The target is a bacterial DUF4365 domain-containing protein.

Target sequence: MAVQLPQRPRAHELEVQSENFFWQNLPAGWICDKPQHDYGVDLRLGLTTDGQITGQQLVVQLKASEIANAADYVVVRLEVTTLALLRQMLEVAILVKYIAAEREAYWLLLKDFTAEPMGGQRTVSVRIPKVNRLSANPWPFIGQHVQAVHFRKLNANRPGHPQQ

Starting minibinder: MKIENNTVEILTDEDDLSIEALAAAEDAVLENDDWQIKKDGPDAVTVIITDDDGEVYAYRADLFEKYDEEKGYRRLIRIKITRIPQ

This is the structural model for those sequences.
């Protein structure tokens, strides 16, 4: 009898492809971590500026699909609880959908998804415009937003002057 | 509905199957890590979709995979989606 060896699940293969594509499209020098037990966060990015580690961070929900379509958007589905968690985090969040058939990923800053799930929903569908191509180097734009959020947090934590 | 190049073929009787429904069907399949994928036959899942108005739809999704020799992994090559009557 031939020995049957386990096959790698299709979802795992697709996940690896999406992560490899995402990694290949990051700016050089940015740090990308995959948290072991970080609910609602698939990847955590540490940003660098002019080669320097800045302490600025970005969290990523990364999804993948085999299916391409002709529409001008792709869909990411999130559990309502994941959406709520990401909206409560201080870090900037992005949603990313990799489409294997297109060899492309599409991105959306979570702040630009403003819909509220209806009561009783377990999941919500988020449309990501196909103009938001990861391969089009959106990182200066995304990084500028992350930087702006980071500096607002720094200003909120600065000691006040005792006089005046 | 047709999908370009060597990607997944979608077969459905539904003329208005939404992209949201397709995403839900694929997510249900990808979330099922315990299934065994047989080289000669489809696997099937039931997908439950609630639209923005709260209406619930059920679909059966039949999946067909093929080992891609050049890539060294199995790929989804076809999804047949059939609406389950309520």
């Amino acid at each position: 009898m031939a020995v049957q060896l386990p096959q790698r699940p299709r979802a795992h293969e697709l996940e690896v492809q999406s992560e490899n594509f995402f990694w290949q499209n990051l700016p050089a020098g940015w740090i990308c971590d995959k948290p072991q037990h970080d609910y609602g966060v698939d990847l955590r990015l540490g940003l660098t500026t002019d080669g320097q580690i800045t302490g600025q961070q970005l969290v990523v929900q990364l999804k993948a699909s085999e299916i391409a379509n002709a529409a001008d958007y792709v869909v990411v589905r999130l559990e309502v609880t994941t959406l709520a968690l990401l909206r409560q985090m201080l870090e900037v969040a992005i949603l990313v959908k990799y489409i294997a058939a297109e060899r492309e990923a599409y991105w959306l800053l979570l702040k630009d998804f403003t819909a509220e799930p209806m009561g009783g929903q377990r999941t919500v569908s988020v449309r990501i415009p196909k103009v938001n191509r990861l391969s089009a180097n959106p990182w200066p734009f995304i990084g500028q937003h992350v930087q702006a959020v980071h500096f607002r947090k720094l200003n909120a934590n600065r000691p006040g002057h005792p006089q005046q | 509905m047709k999908i370009e190049n060597n990607t997944v073929e979608i077969l459905t009787d539904e003329d208005d199957l939404s992209i949201e429904a397709l995403a839900a069907a694929e997510d249900a399949v990808l979330e099922n890590d315990d299934w065994q994928i047989k080289k000669d036959g489809p696997d099937a899942v039931t997908v439950i979709i609630t639209d923005d108005d709260g209406e619930v739809y059920a679909y059966r999704a039949d999946l067909f995979e093929k080992y891609d020799e050049e890539k060294g992994y199995r790929r989804l090559i076809r999804i047949k989606i059939t609406r389950i009557p309520q």

None of these binders has been made or tested, so every structure and binding effect here is a prediction.

## Design 1: L22F, L30Q

Both substitutions are in the binder's first helix, where L22 grazes target I67 and L30 rests against target A11 and L14.

Predicted affinity decreases, and the starting design remains the running best. The model cannot place the variant reliably. Glutamine may suit that nonpolar patch less well than leucine, or phenylalanine may be awkward in this pose.

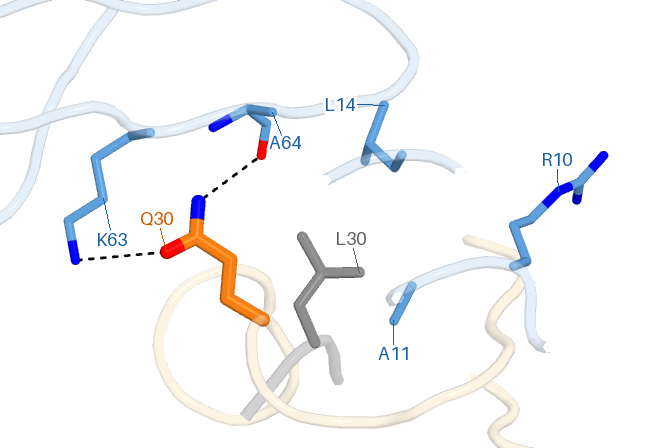
L30Q near target A11 and L14, with the old side chain in gray, the new one in orange and target residues in blue. Each close-up shows one of several predicted models, with close polar atoms joined by dashes; the description keeps to bonds found in a majority of the models.

## Design 2: L11K, D13N, E14Q

Binder L11 is in the first strand, with D13 and E14 in the following loop. None keeps a steady contact with the target.

Predicted affinity is much higher, making this the running best. K11 forms a backbone hydrogen bond to target Q121, N13 meets M118, and Q14 lies against R127 and hydrogen-bonds to it. The pose also shifts: binder E20 gains a hydrogen bond to target S125 but leaves V75, while binder A24 and L30 lose their packing with target R77 and A11, respectively. The benefit probably comes from engaging this extra stretch of target, though no single substitution can be credited.

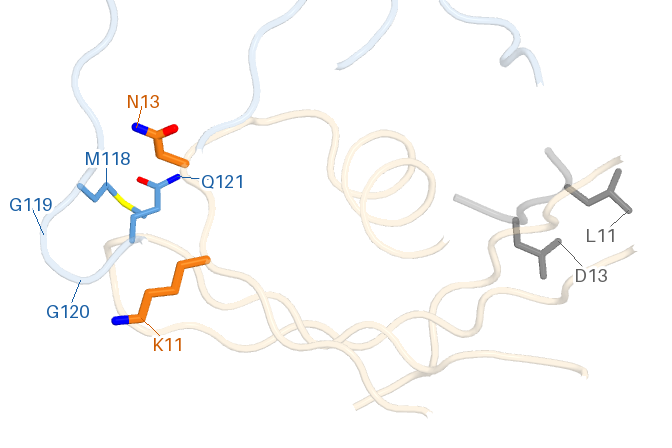
L11K and D13N near target M118 and Q121, with the old binder laid onto the new pose.

## Design 3: L22F, I77T

Binder L22 now rests on target N69, and binder I77, in the fourth strand, only brushes target I67.

The pair is predicted to improve binding and is carried forward. F22 spreads across target I67, A68 and N69, while T77 stays marginal. The ring's broader coverage of this loop is the likelier explanation, although it is not tested alone. L22F was also in design 1, so its effect may depend on the pose or the accompanying substitution.

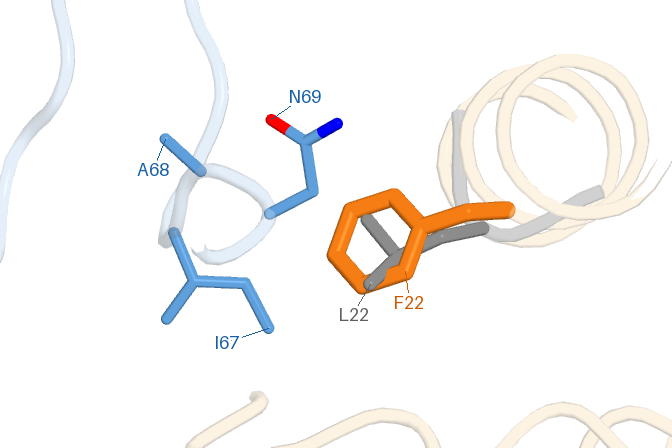
L22F beside target I67, A68 and N69.

## Design 4: T12L, I79D

In the binder's first strand, T12 lightly touches target M118 and Q121. In its fourth, I79 sits against target I67.

This design is far less likely to bind, by the model, and has no dependable pose. Aspartate next to I67 would replace a hydrophobic contact with a charge that is costly to bury, though T12L may contribute too.

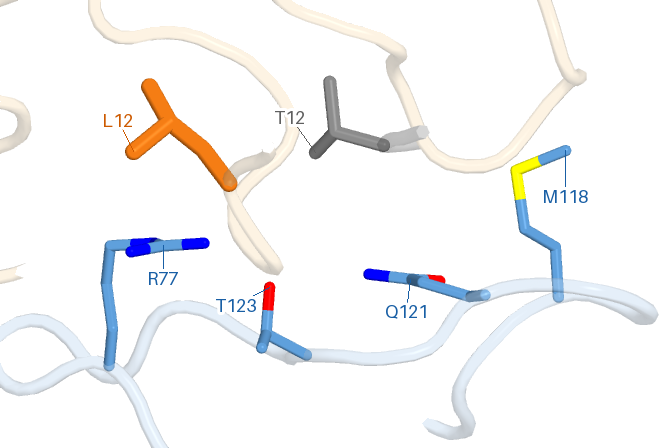
T12L near target M118 and Q121, with the variant laid onto the earlier pose.

## Design 5: D16Y, A24I, L30R, D52E

Binder loop residue D16 skims target Y73 and R127, and helix residue A24 skims R77. Binder L30 contacts target L14 and S65, and D52, in another loop, contacts M118.

Together these are predicted to be very harmful, and the binder's placement becomes uncertain. All the replacements are larger, so crowding is plausible. R30 could also bring a positive charge near target R77.

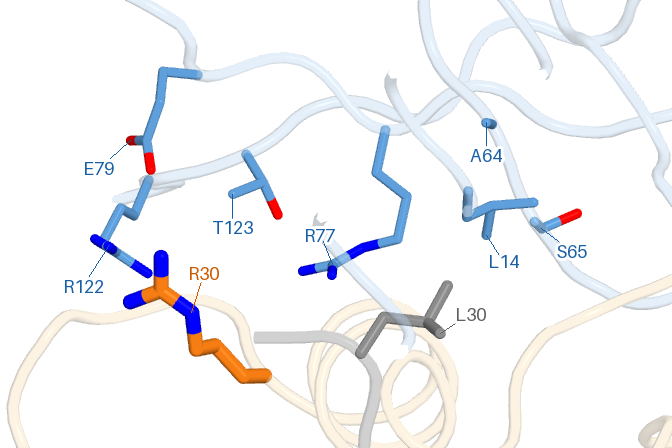
L30R near target L14, S65 and R77, with the variant laid onto the earlier pose.

## Design 6: D16T, I19M, R75E, I79R

Binder D16 is at the fringe of the interface, while I19, in the first helix, leans on target Y73. On the binder's fourth strand, R75 lies against target E66 and I79 against I67.

Predicted affinity drops sharply, with no convincing complex. R75E would put like charges together at E66, and I79R again places a charge by hydrophobic I67. Either could outweigh the milder substitutions.

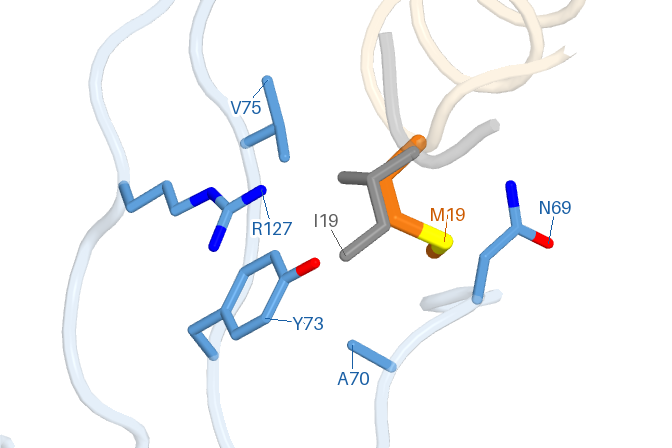
I19M near target N69, Y73 and V75.

## Design 7: I19T, E26Y, G72D, R75Q

Binder I19 contacts target Y73. Further along the helix, E26 touches target S65 and hydrogen-bonds to the backbone of E66 and I67. Binder G72 grazes target Q7, and R75 meets E66.

The model rates binding as much less likely and finds no reliable arrangement. Tyrosine probably cannot reproduce the carboxylate's hold on the target backbone, and threonine offers Y73 less nonpolar surface, but the effects cannot be separated.

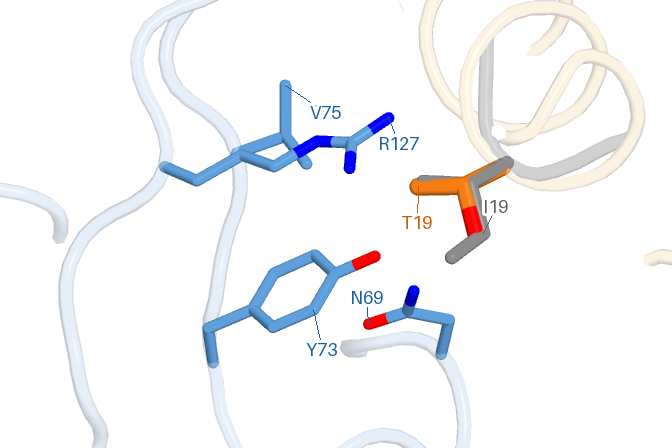
I19T near target Y73 and V75, with the variant laid onto the earlier pose.

## Design 8: K11L, F22L, E26D

Binder K11 lies against target Q121, with a backbone hydrogen bond. F22 covers target I67 through N69, and E26 contacts S65 and the backbone just beyond it.

These substitutions are predicted to impair binding severely, leaving the pose unresolved. Shrinking both F22 and E26 may loosen the grip on the same target loop. Leucine at 11 could still make a backbone bond, so its role is unclear.

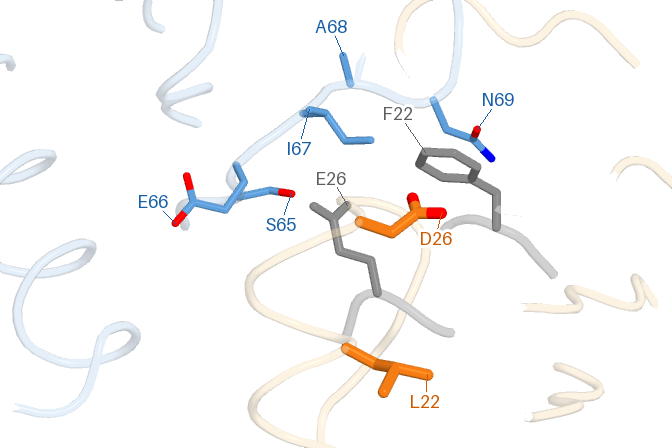
E26D and F22L along target S65 through N69.

## Design 9: I19T, F22L

These binder residues are a helical turn apart, with I19 on target Y73 and F22 on target I67, A68 and N69.

Predicted affinity is far lower, and no trustworthy pose emerges. Both substitutions trim the helix's hydrophobic face. Leucine at 22 was workable in design 2, which points toward I19T or the combination, although the binder now also carries T77.

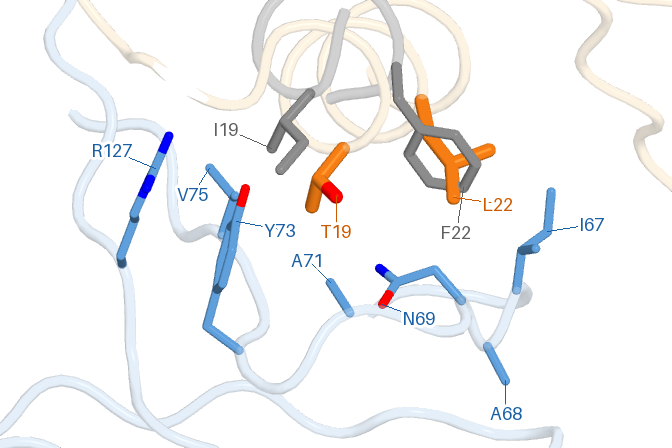
I19T and F22L near target I67, N69 and Y73.

## Design 10: K11W, I19L, E20R, L30M

Binder K11 contacts target Q121, I19 contacts Y73, and L30 contacts L14 and S65. Binder E20, in the first helix, hydrogen-bonds to target S125 and forms a salt bridge with R127.

The set is predicted to be strongly harmful, and the model cannot settle on a complex. E20R is the clearest suspect, since it would turn attraction to R127 into repulsion.

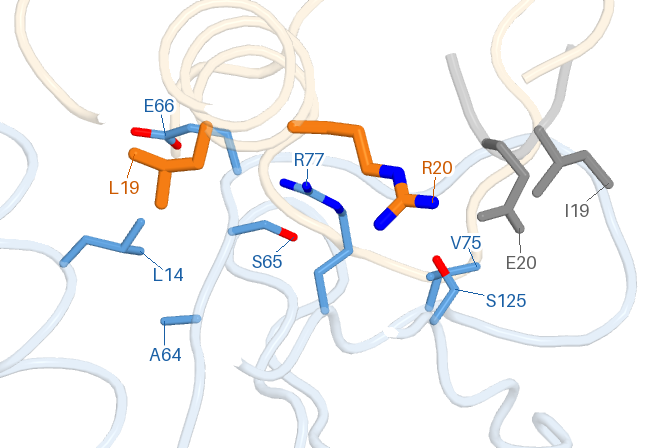
I19L and E20R with target V75, R77 and S125, the variant laid onto the earlier pose.

## Design 11: D15L, D27S, I37F

Binder loop residue D15 just reaches target R127. D27, in the first helix, forms a salt bridge with target R77, and I37, in the second, rests on target Q7 and P9.

Predicted affinity decreases steeply. S27 only grazes R77, and F37 only grazes target R10. Binder E26 exchanges its bonds to the target backbone for a hydrogen bond to S65 and a salt bridge with K97, and binder Q36 loses its packing with A11. L15 gains a backbone hydrogen bond to R127 and binder N13 picks up M118, but these apparently cannot offset the lost R77 salt bridge and packing.

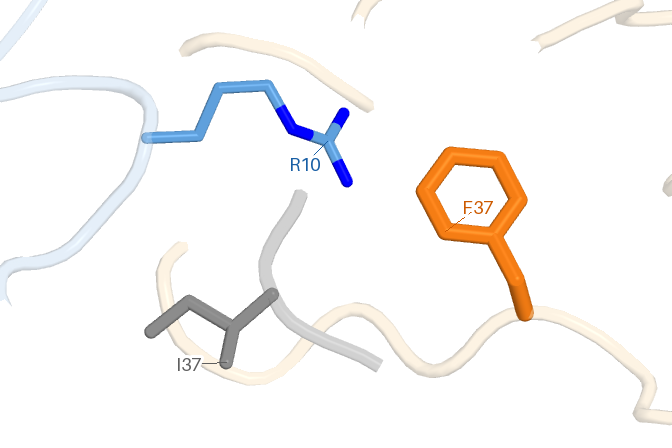
I37F near target R10, with the old binder laid onto the new pose.

## Design 12: D15E, D16I, A23S

Binder D15 brushes target R127, and D16 brushes Y73 and R127. A23, in the first helix, nestles against target V75 and R77.

By the model, this variant is much less likely to bind. E15 gains a backbone hydrogen bond to R127 and binder N13 meets M118, but I16 has no steady contact and S23 keeps only V75. Binder Q36 also loses its bond to the backbone of target R10. Serine may be too polar beside V75, though these modest changes do not fully explain so large a drop.

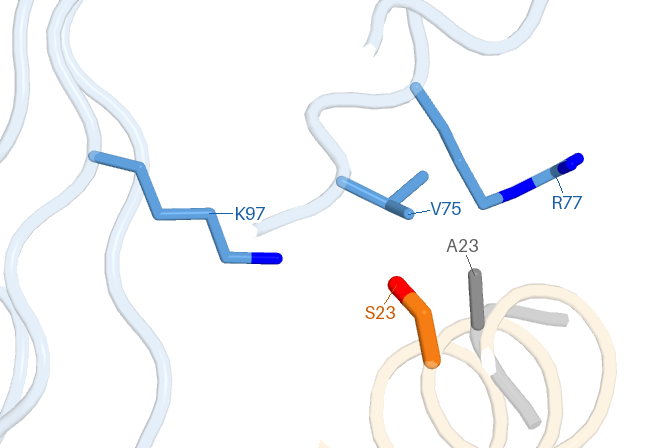
A23S beside target V75 and R77.

## Design 13: I19L, E26T, I37F, R75Y

Binder I19 meets target Y73, E26 holds the stretch from S65 to I67, I37 rests on Q7 and P9, and R75 lies against E66.

Binding is predicted to be greatly impaired, with no well-defined pose. Threonine lacks glutamate's reach and charge, and tyrosine removes a positive charge beside E66. Disturbing several patches at once probably compounds the cost.

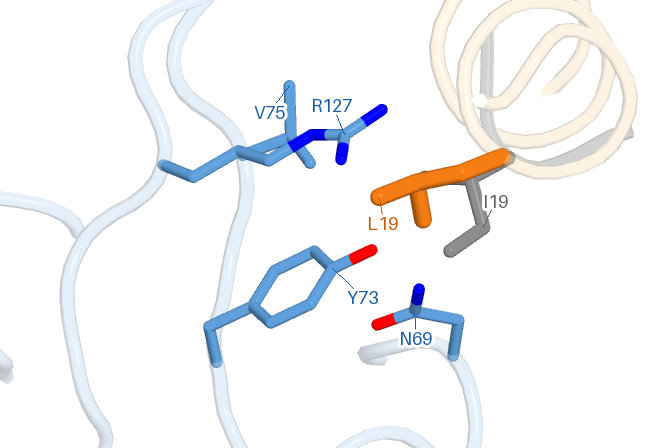
I19L near target Y73 and V75, with the variant laid onto the earlier pose.

## Design 14: A24P, E26D, D27I

All three are in the binder's first helix. A24 skims target R77, E26 bonds to the backbone of E66 and I67, and D27 pairs with R77.

Predicted affinity falls a long way, and the model gives no firm placement. Proline probably distorts the helix, and isoleucine cannot form the salt bridge, so this says little about E26D itself.

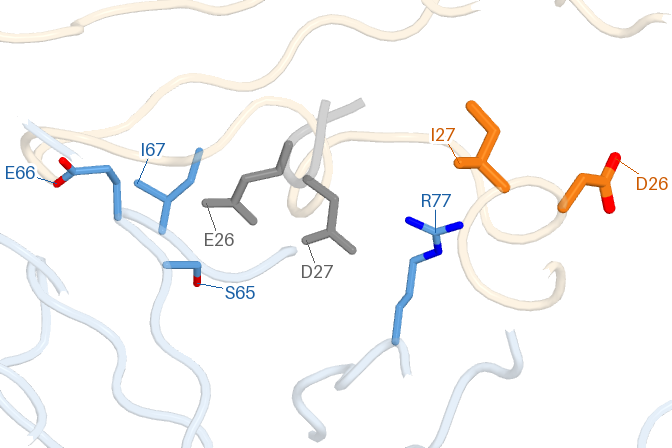
E26D and D27I near target S65, I67 and R77, with the variant laid onto the earlier pose.

## Design 15: E26H, D51L, D52I

Binder E26 engages target S65 through I67. D51, in the binder's second strand, lightly touches target M118, while neighboring D52 sits against it.

The combination is predicted to be highly harmful and yields no credible pose. Histidine may be a poor stand-in for the carboxylate at 26. Hydrophobic residues might seem suited to methionine, but removing both aspartates could destabilize the binder's loop.

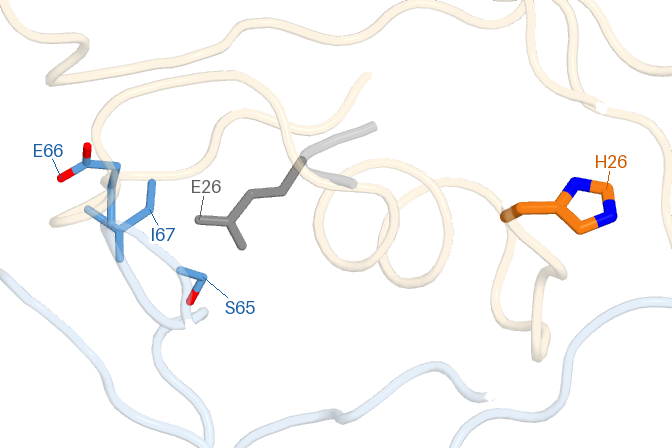
E26H beside target S65, E66 and I67, with the variant laid onto the earlier pose.

## Design 16: E26D, L30Q, Q36F, R78E

Binder E26 touches target S65 and bonds to the backbone of E66 and I67, while L30 contacts L14 and S65. Q36, in the binder's second helix, lies against target R10 and A11 and hydrogen-bonds to their backbone. Binder R78, in the fourth strand, grazes I67.

Predicted affinity increases, and this becomes the running best. D26 and Q30 both hydrogen-bond to target S65, and Q30 also bonds to the backbone of A64. F36 and E78 make only glancing contacts, but binder D33 now forms a salt bridge with target R10, as binder D15 does with R127. E26D and L30Q each appeared in poorer designs without the other, so they may work as a pair around S65, though that is not isolated here.

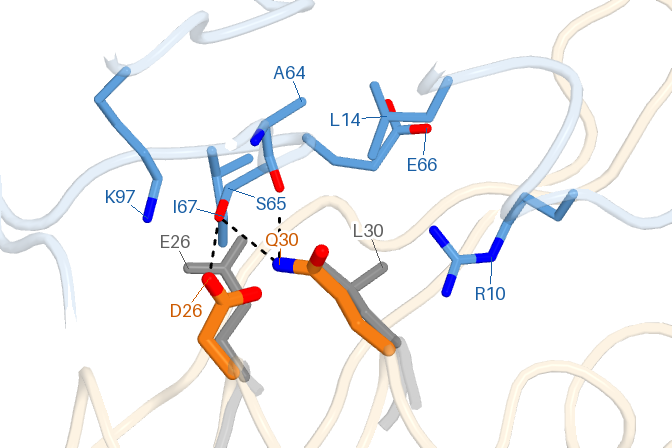
L30Q and E26D near target A64, S65 and E66.

## What the predictions favor

Design 16 is the best overall, with a confidently modeled interface and much higher predicted affinity than the start. It combines the substitutions of designs 2, 3 and 16.

Final sequence: MKIENNTVEIKTNQDDLSIEAFAAADDAVQENDDWFIKKDGPDAVTVIITDDDGEVYAYRADLFEKYDEEKGYRRLTEIKITRIPQ

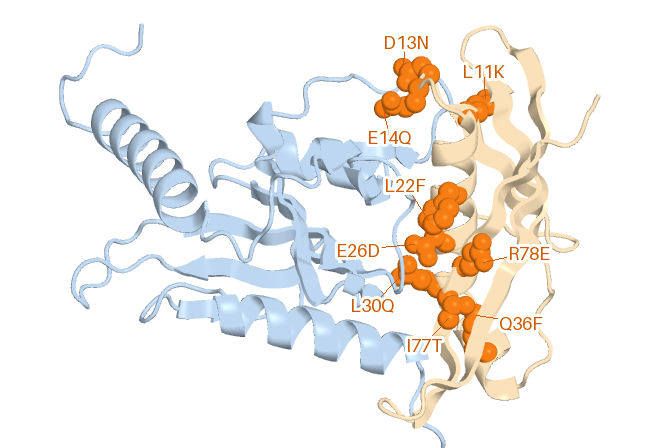
The final complex, with the target in pale blue, the binder in pale orange and side chains that differ from the start as orange spheres.

The predictions favor a nonpolar face on the binder's first helix: I19 against target N69 and Y73, aromatic F22 across I67 through N69, and small A23 against V75 and R77. Binder L76 and I79 add hydrophobic cover for target I67.

Around this core, they favor acids facing the target's arginines, with binder D15 and E20 at R127, D27 at R77, and D33 at R10. Target S65 suits hydrogen-bonding side chains, here D26 with Q30, while binder K11 and Q14 bond to target Q121 and S125. At the edges, binder R75 lies against target E66, E70 pairs with R103, and K71 and Y73 hydrogen-bond to Q17.

The predictions disfavor designs that put charge at binder position 79, reverse the charge at 20 or 75, drop the acid at 26 or 27, replace I19, or put proline in the first helix. Every substitution came with others, so these are patterns across combinations, and one that fares poorly in one setting can still fit another.